# A nanobody against small ribosomal subunit protein uS8

The target was small ribosomal subunit protein uS8 from the Microgenomates group.

Target sequence: MFVVWQTTRVHPPFWRMPVVFPRTCCKRRTAGSDESEFLKGDMTDTIADMITRLRNGYAAHKTTVDMPHSKQKEAIGRLLEKEQYIEKLEVTGEGVEKALVLSLKYTEKRPVLTGIVRLSKPGLRKYSPANRIPRSLGGYGLTIVSTSMGIMSDKEAKKKGVGGELLCSVW

Starting nanobody, numbered sequentially along the chain: QVQLVESGGGLVQAEGSLRLSCLVSGDISDRILMGWYRQAPGKQREFVARIFQAGETQYADSVRGRFTISKDNSKKTLYLQMGSLQPEDTAVYYCRLYPRDDYWGQGTQVTVSS

The predicted pose of the binder on its target:
């Protein structure tokens, strides 16, 4: 009675199994593919990311924070610079390699920006007409609003008589 | 007085791999952007990869999926792991720190033979 040696196959180690990378939970979207604007809203909250980097940077007493560029982040950063919550906003690179670098502002070793919070979120948007834009810290802070005329402060939105989406509150 | 010293370049066959290193010396307390650029013969210098403070990365489309940028803050070293190299990847590769005090290394030659 003979045993067939060809059955002595070595099993591959478990670590050699292919890693299964599940597609994102959004893979079953219709093949008609939504416009890039819709995909942006579903994929990331870039404003929340900016807010987190600012808070973490100030908490660690950093001189600067960096982040990938977006039009909304640049507009928000320009408002923060104008309102003296940060020292400077810089845009570096061109095209798709653009990045933002924000110089953090301190007075006597204390952060000038003491708080910043996301108001409108993907999945729960918040809008306000011009006369009902909430005031940050009773008027001592800044509410940033996205309007048909661009991203602007609560004061500027009220002056121009435009409402919009409430992006974040700063104090 | 920041100095950048690149190493790890050389000659490699197509589909091969190289790991570039950029040792950063001096005081960089401002936590500036770190990246790699390259210049092929007869072409303008182009962006290759960048790494942000939080560790996320950006890549040029031509190298996405083949190259990996990383850093080791304890060693003050920036890395570029280059895989699946092709002849069109032949270039002088530069380490860069920016934007405030724009620093460039002297470059390291990477040659990919077909």
């Amino acid at each position: 009675m003979f045993v067939v040696w060809q059955t002595t196959r070595v099993h591959p180690p478990f670590w050699r199994m292919p890693v299964v990378f599940p597609r994102t939970c959004c893979k079953r979207r219709t093949a008609g593919s939504d416009e890039s604007e819709f995909l942006k809203g579903d994929m990331t909250d870039t404003i929340a990311d900016m807010i987190t980097r600012l808070r973490n940077g100030y908490a660690a007493h950093k001189t600067t924070v960096d982040m990938p560029h977006s039009k909304q982040k640049e507009a928000i950063g320009r408002l923060l610079e104008k309102e003296q919550y940060i020292e400077k906003l810089e845009v570096t690179g061109e095209g798709v390699e653009k990045a933002l670098v924000l110089s953090l502002k301190y007075t006597e070793k204390r952060p000038v920006l003491t708080g910043i919070v996301r108001l409108s979120k993907p999945g729960l948007r918040k809008y306000s007409p011009a006369n009902r834009i909430p005031r940050s810290l009773g008027g001592y802070g800044l509410t940033i609003v996205s309007t048909s005329m661009g991203i602007m402060s609560d004061k500027e939105a009220k002056k121009k008589g435009v409402g919009g989406e409430l992006l974040c509150s700063v104090w | 007085q920041v100095q950048l010293v690149e190493s790890g370049g050389g000659l490699v066959q197509a589909e091969g791999s190289l790991r570039l290193s950029c040792l950063v010396s001096g005081d960089i307390s401002d936590r500036i952007l770190m990246g790699w650029y390259r210049q092929a013969p007869g072409k303008q210098r182009e962006f290759v990869a960048r790494i942000f403070q939080a560790g996320e990365t950006q890549y040029a489309d031509s190298v996405r999926g083949r190259f990996t940028i990383s850093k080791d803050n304890s060693k003050k070293t920036l890395y570029l792991q280059m895989g699946s190299l092709q002849p069109e990847d032949t270039a002088v590769y530069y380490c860069r720190l920016y934007p405030r005090d724009d620093y460039w290394g002297q470059g390291t030659q990477v040659t990919v033979s077909s």

All structures and binding outcomes described here were computed rather than measured.

## The three binding loops

The first variant made the swap F52I in CDR2, where the binder's Phe52 lay against target Asp66, Met67, Pro68 and Ala99. According to the model, F52I likely diminished binding greatly, and the starting design was retained. The variant could not be placed reliably on the target. A flat ring probably covered this patch in a way that the smaller, branched isoleucine could not.

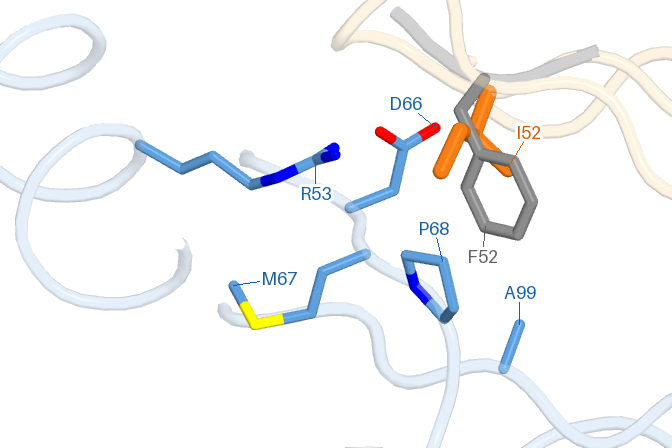
F52I is laid onto the earlier pose, with the old side chain gray, the new one orange, and target Arg53, Asp66, Met67, Pro68 and Ala99 blue. These views use one predicted model apiece and draw its polar contacts as dashes; the text goes by what most predictions agree on, which may be fewer bonds.

In CDR3, Y98H replaced a tyrosine that rested on target Thr92. The swap seemed to leave predicted affinity about where it was, and it was not kept. His98 had no lasting partner, while binder Asp30 gained a hydrogen bond and packing with target Thr63. Either the Thr92 contact was worth little or the gain offset its loss.

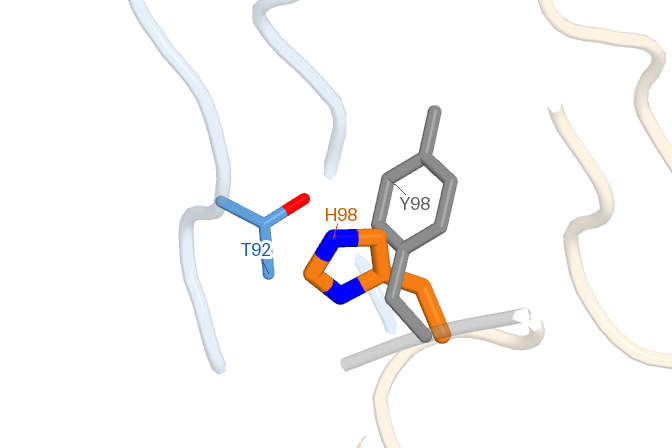
Y98H is shown beside target Thr92.

The swap D30F changed a CDR1 aspartate that had no consistent target contact in the starting design. Once it was in the sequence, computed affinity was higher, making this the best design so far. Phe30 found no regular partner either, but the nanobody shifted. Its Gln53 gained hydrogen bonds to target Lys62 and Asp66, and its Gln58 settled against target Glu97, while its Tyr37, Phe47 and Arg50 each lost a contact with that glutamate. The benefit may therefore have been indirect.

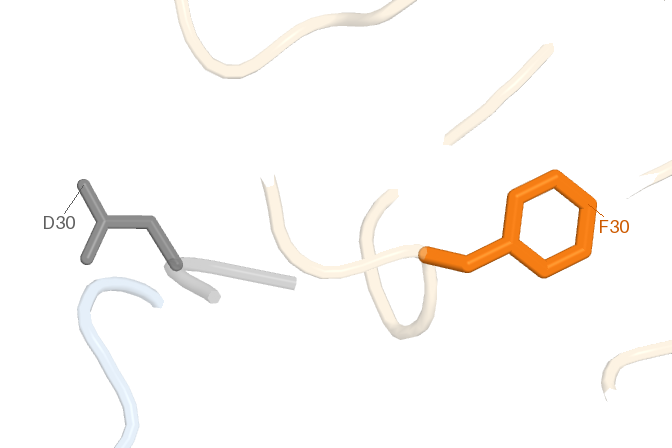
D30F is shown with the old binder laid onto the new pose and no target residue near enough to draw.

## Polar and charged positions in CDR2 and CDR3

E56D shortened a binder glutamate that formed a salt bridge with target Arg53, on a helix, and lay near the like charge of target Asp49. By the model's account, the swap likely weakened binding, and it was set aside. Asp56 kept the bridge, but the pose moved. Binder Arg50 regained packing on target Glu97, while binder Gln53 lost contacts with target Lys62 and Asp66. Holding the bridge with a shorter side chain may have drawn the loop away from them.

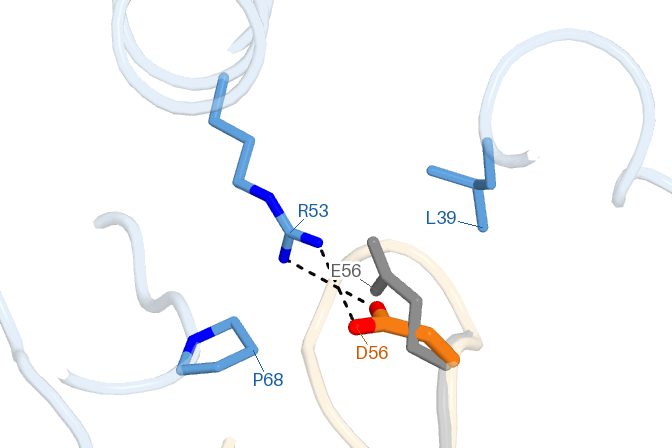
E56D is shown near target Leu39, Arg53 and Pro68, with the old binder laid onto the new pose.

R100Y replaced a CDR3 arginine that had no persistent target contact in the best design so far. It appeared to leave modelled affinity lower, so Arg100 stayed. Tyr100 also lacked a steady partner, and the contacts did not explain the loss.

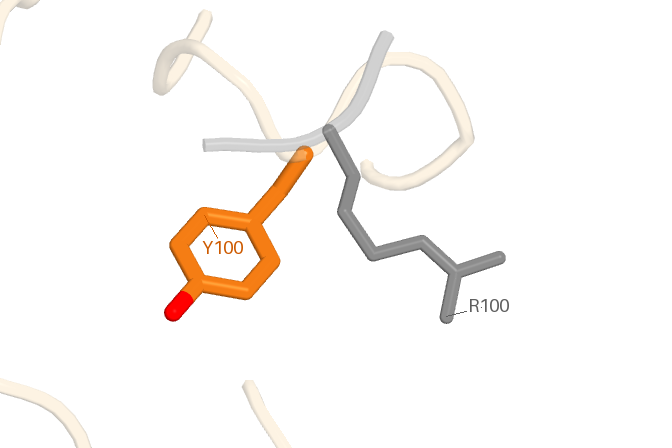
R100Y is shown with the old binder laid onto the new pose and no target residue within drawing range.

Q58V replaced a CDR2 glutamine that packed against target Glu97 and hydrogen-bonded to both it and the backbone of target Lys98. With this swap in place, expected affinity was far lower, and the variant was dropped. No dependable binding pose emerged. A valine side chain cannot form hydrogen bonds, and this version of the binder may have relied on those of Gln58.

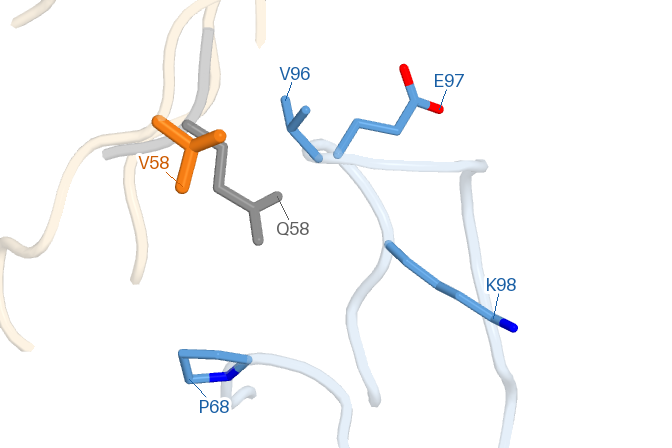
Q58V is shown with target Pro68, Val96, Glu97 and Lys98.

The next variant combined R50Q with E56D. Binder Arg50 had donated a hydrogen bond to the backbone of target Glu97, and binder Glu56 had paired with target Arg53. The model indicated that the pair likely enhanced binding, and both swaps were carried forward. Gln50 kept the backbone bond and also packed against Glu97, while Asp56 kept the salt bridge. In the shifted pose, framework residues Tyr37 and Phe47 met target Glu97 and Val96 respectively, although binder Gln53 again lost contacts.

Because E56D alone had been unfavorable in the same background, the gain pointed to R50Q, at least alongside Asp56. Arginine might seem the natural neighbor for a glutamate, but its bond here had been to the backbone. The smaller glutamine could supply that bond and perhaps let the target loop approach the framework.

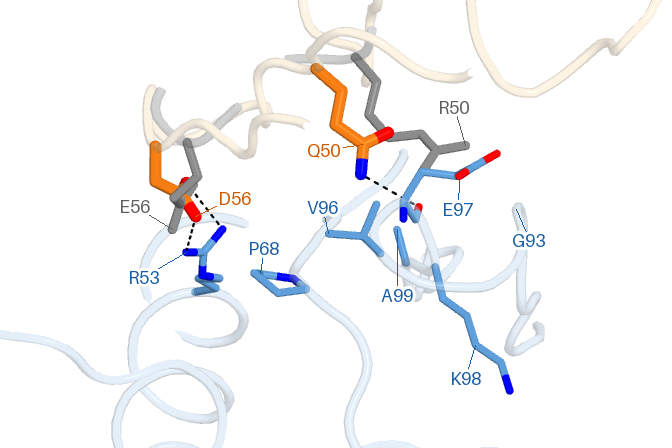
R50Q and E56D are shown with target residues including Arg53, Pro68, Val96 and Glu97.

## The strand around target Asp66

In CDR1, I32S replaced an isoleucine that only grazed target Asp66. The swap seemed to leave predicted affinity higher, and the variant became the best design so far. Ser32 lightly brushed target Thr64 and Asp66 as the pose adjusted. A small polar residue may have suited this polar strand better than a hydrophobic one, though such faint contacts offered little evidence.

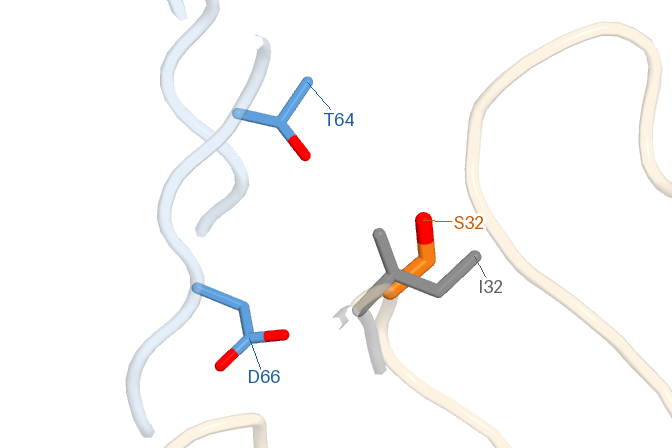
I32S is shown beside target Thr64 and Asp66, with the old binder laid onto the new pose.

S32P and F52Y together altered that serine and the binder ring covering target Asp66, Met67, Pro68 and Ala99. Once both were present, computed affinity fell steeply, and neither was kept. The model found no convincing arrangement for the complex. Proline could have distorted CDR1, or the added hydroxyl could have crowded the patch, but the effects could not be separated.

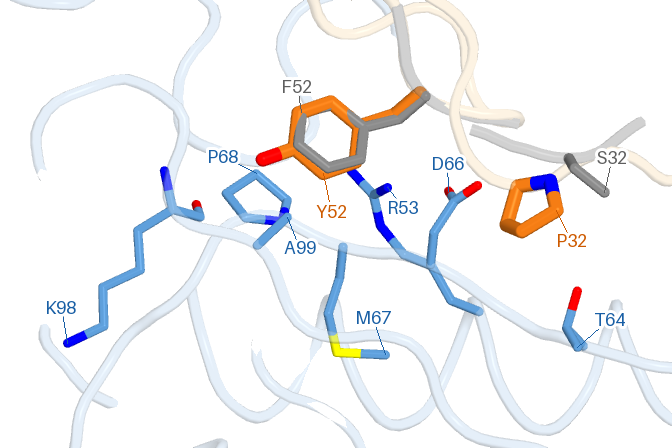
F52Y and S32P are laid onto the earlier pose near target residues including Thr64, Asp66, Met67, Pro68 and Ala99.

Another variant paired F52D, at the same ring, with G55Q, at a binder glycine that skimmed target Cys26 and Lys27. Judging from the model, these swaps likely diminished binding severely, and they were discarded. Again the binder had no reliable placement. Exchanging a ring for a negative charge beside target Asp66 was a plausible cause, though losing glycine's flexibility may also have mattered.

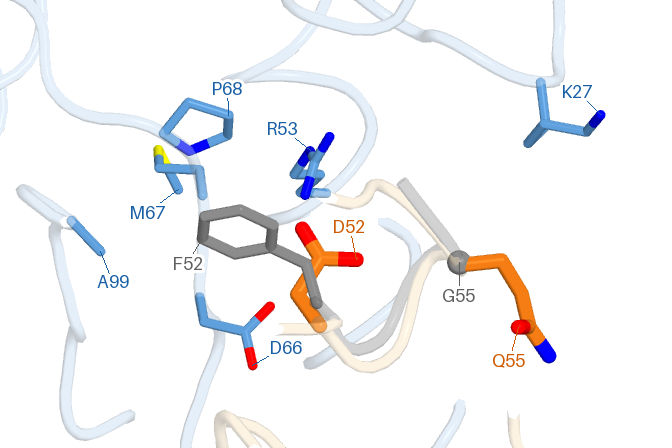
F52D and G55Q are laid onto the earlier pose near target Lys27, Arg53, Asp66, Met67, Pro68 and Ala99.

## CDR3 and the neighbors of Phe52

A54I and Y98F were tried together. Binder Ala54 had made only glancing contact with target Arg53, and binder Tyr98 had rested on target Thr92. The pair appeared to leave modelled affinity lower and was not adopted. Ile54 pressed against Arg53, Phe98 stayed on Thr92, and the pose changed. Added bulk beside the salt bridge may have been unhelpful, but neither swap was tested alone.

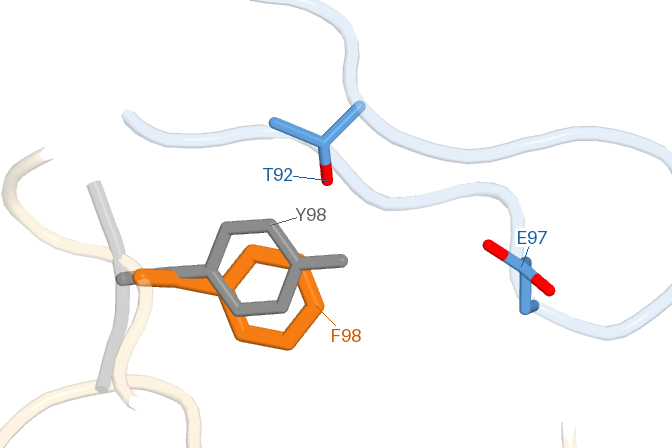
Y98F is shown with target Thr92 and Glu97.

R100Y was then tried in the updated background, where binder Arg100 still had no stable partner. With it in the sequence, expected affinity was essentially unchanged, and arginine was retained. The binder shifted, and Tyr100 hydrogen-bonded to target Lys88 and lay against both it and target Glu90. These contacts may only have repaid the cost of displacing water from charged groups.

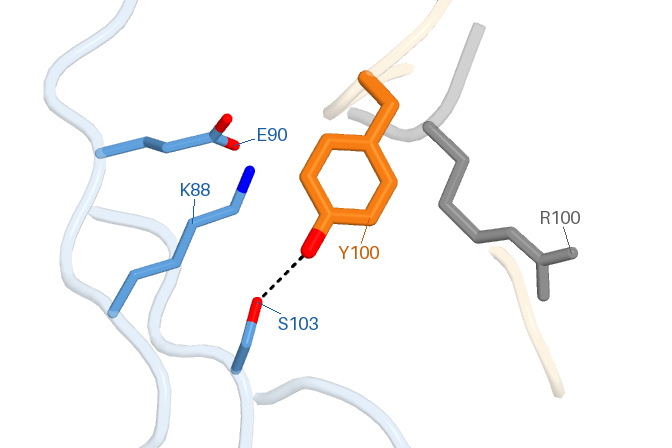
R100Y is shown with target Lys88, Glu90 and Ser103.

Y98S removed the binder ring that sat on target Thr92. From the model's results, it likely had no appreciable effect on binding, and Tyr98 stayed. Ser98 scarcely reached Thr92, and the backbone of binder Leu33 lost a hydrogen bond to target Asp66. Like Y98H, this suggested that the tyrosine contributed little in these designs.

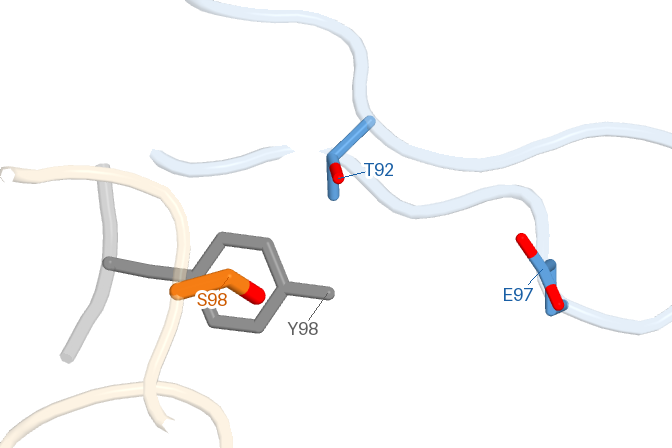
Y98S is shown with target Thr92 and Glu97.

Q53R changed the binder glutamine that lay along target Val65 and Asp66, hydrogen-bonding to the backbone of target Thr64 and, through its own backbone, to Asp66. The swap seemed to leave predicted affinity far lower, and it was rejected. The arginine kept both bonds but came up against target Lys62, and in the altered pose binder Leu33 lost its backbone bond to Asp66. Repulsion between the positive charges was a likely reason.

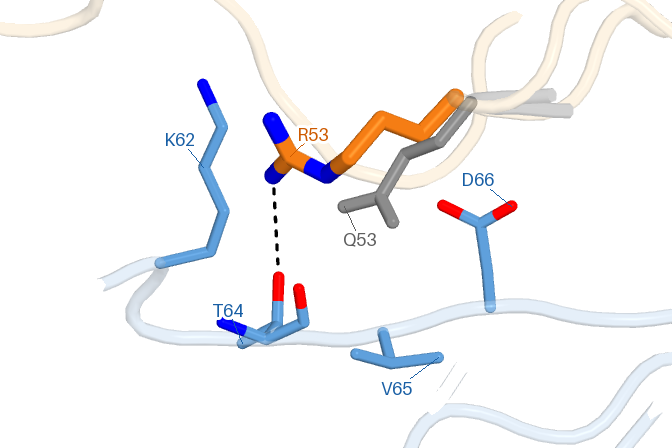
Q53R is shown with target Lys62, Thr64, Val65 and Asp66.

Q58V was next combined with P99Y. By now binder Gln58 was hydrogen-bonded to the backbone of target Val96, while binder Pro99 just reached target Val101. Once both swaps were in, computed affinity was far higher, and both were kept. Val58 packed against Val96, and Tyr99 against target Thr63 and Thr64. As the pose moved, binder Arg96 gained a hydrogen bond to target Thr92, and binder Tyr37 lost its bond to target Glu97.

A hydrophobic pairing and a broader aromatic surface could both have helped, so neither swap could take sole credit. The contrast with Q58V alone suggested that valine's value depended on the intervening swaps, on Tyr99, or on both.

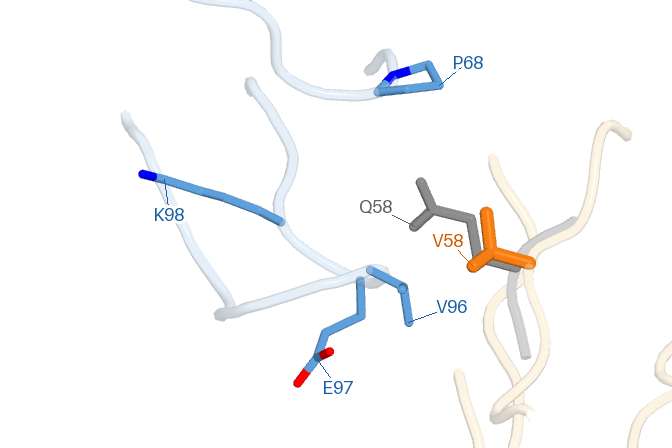
Q58V is shown beside target Pro68, Val96, Glu97 and Lys98.

## The whole interface

The best design overall carried D30F, I32S, R50Q, E56D, Q58V and P99Y. It was predicted to bind far better than the starting nanobody, with a confidently modelled interface.

Final sequence: QVQLVESGGGLVQAEGSLRLSCLVSGDISFRSLMGWYRQAPGKQREFVAQIFQAGDTVYADSVRGRFTISKDNSKKTLYLQMGSLQPEDTAVYYCRLYYRDDYWGQGTQVTVSS

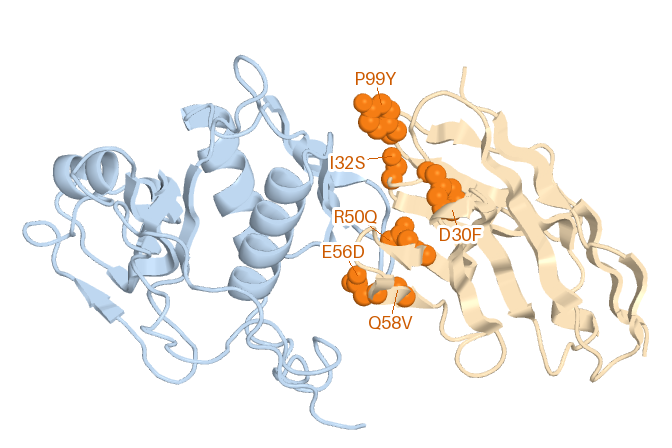
The final complex is shown with the target pale blue, the binder pale orange and the side chains that differ from the start as orange spheres.

The predictions favored an interface centered on the binder's CDR2, with Phe52 covering target Asp66, Met67, Pro68 and Ala99, and a neutral Gln53 hydrogen-bonding along the strand from Thr64 to Asp66. Around these, they favored glutamine at binder position 50 against target Glu97, together with an acidic residue at 56 facing target Arg53. Val58 on target Val96 and Tyr99 on target Thr63 and Thr64 were favored as a pair. In CDR1, Phe30 and a small polar Ser32 helped despite little direct contact, whereas swaps at binder positions 98 and 100 brought no gain.

The predictions argued against replacing Phe52, placing a positive charge at binder position 53 beside target Lys62, or adopting E56D or Q58V without the swaps that accompanied them.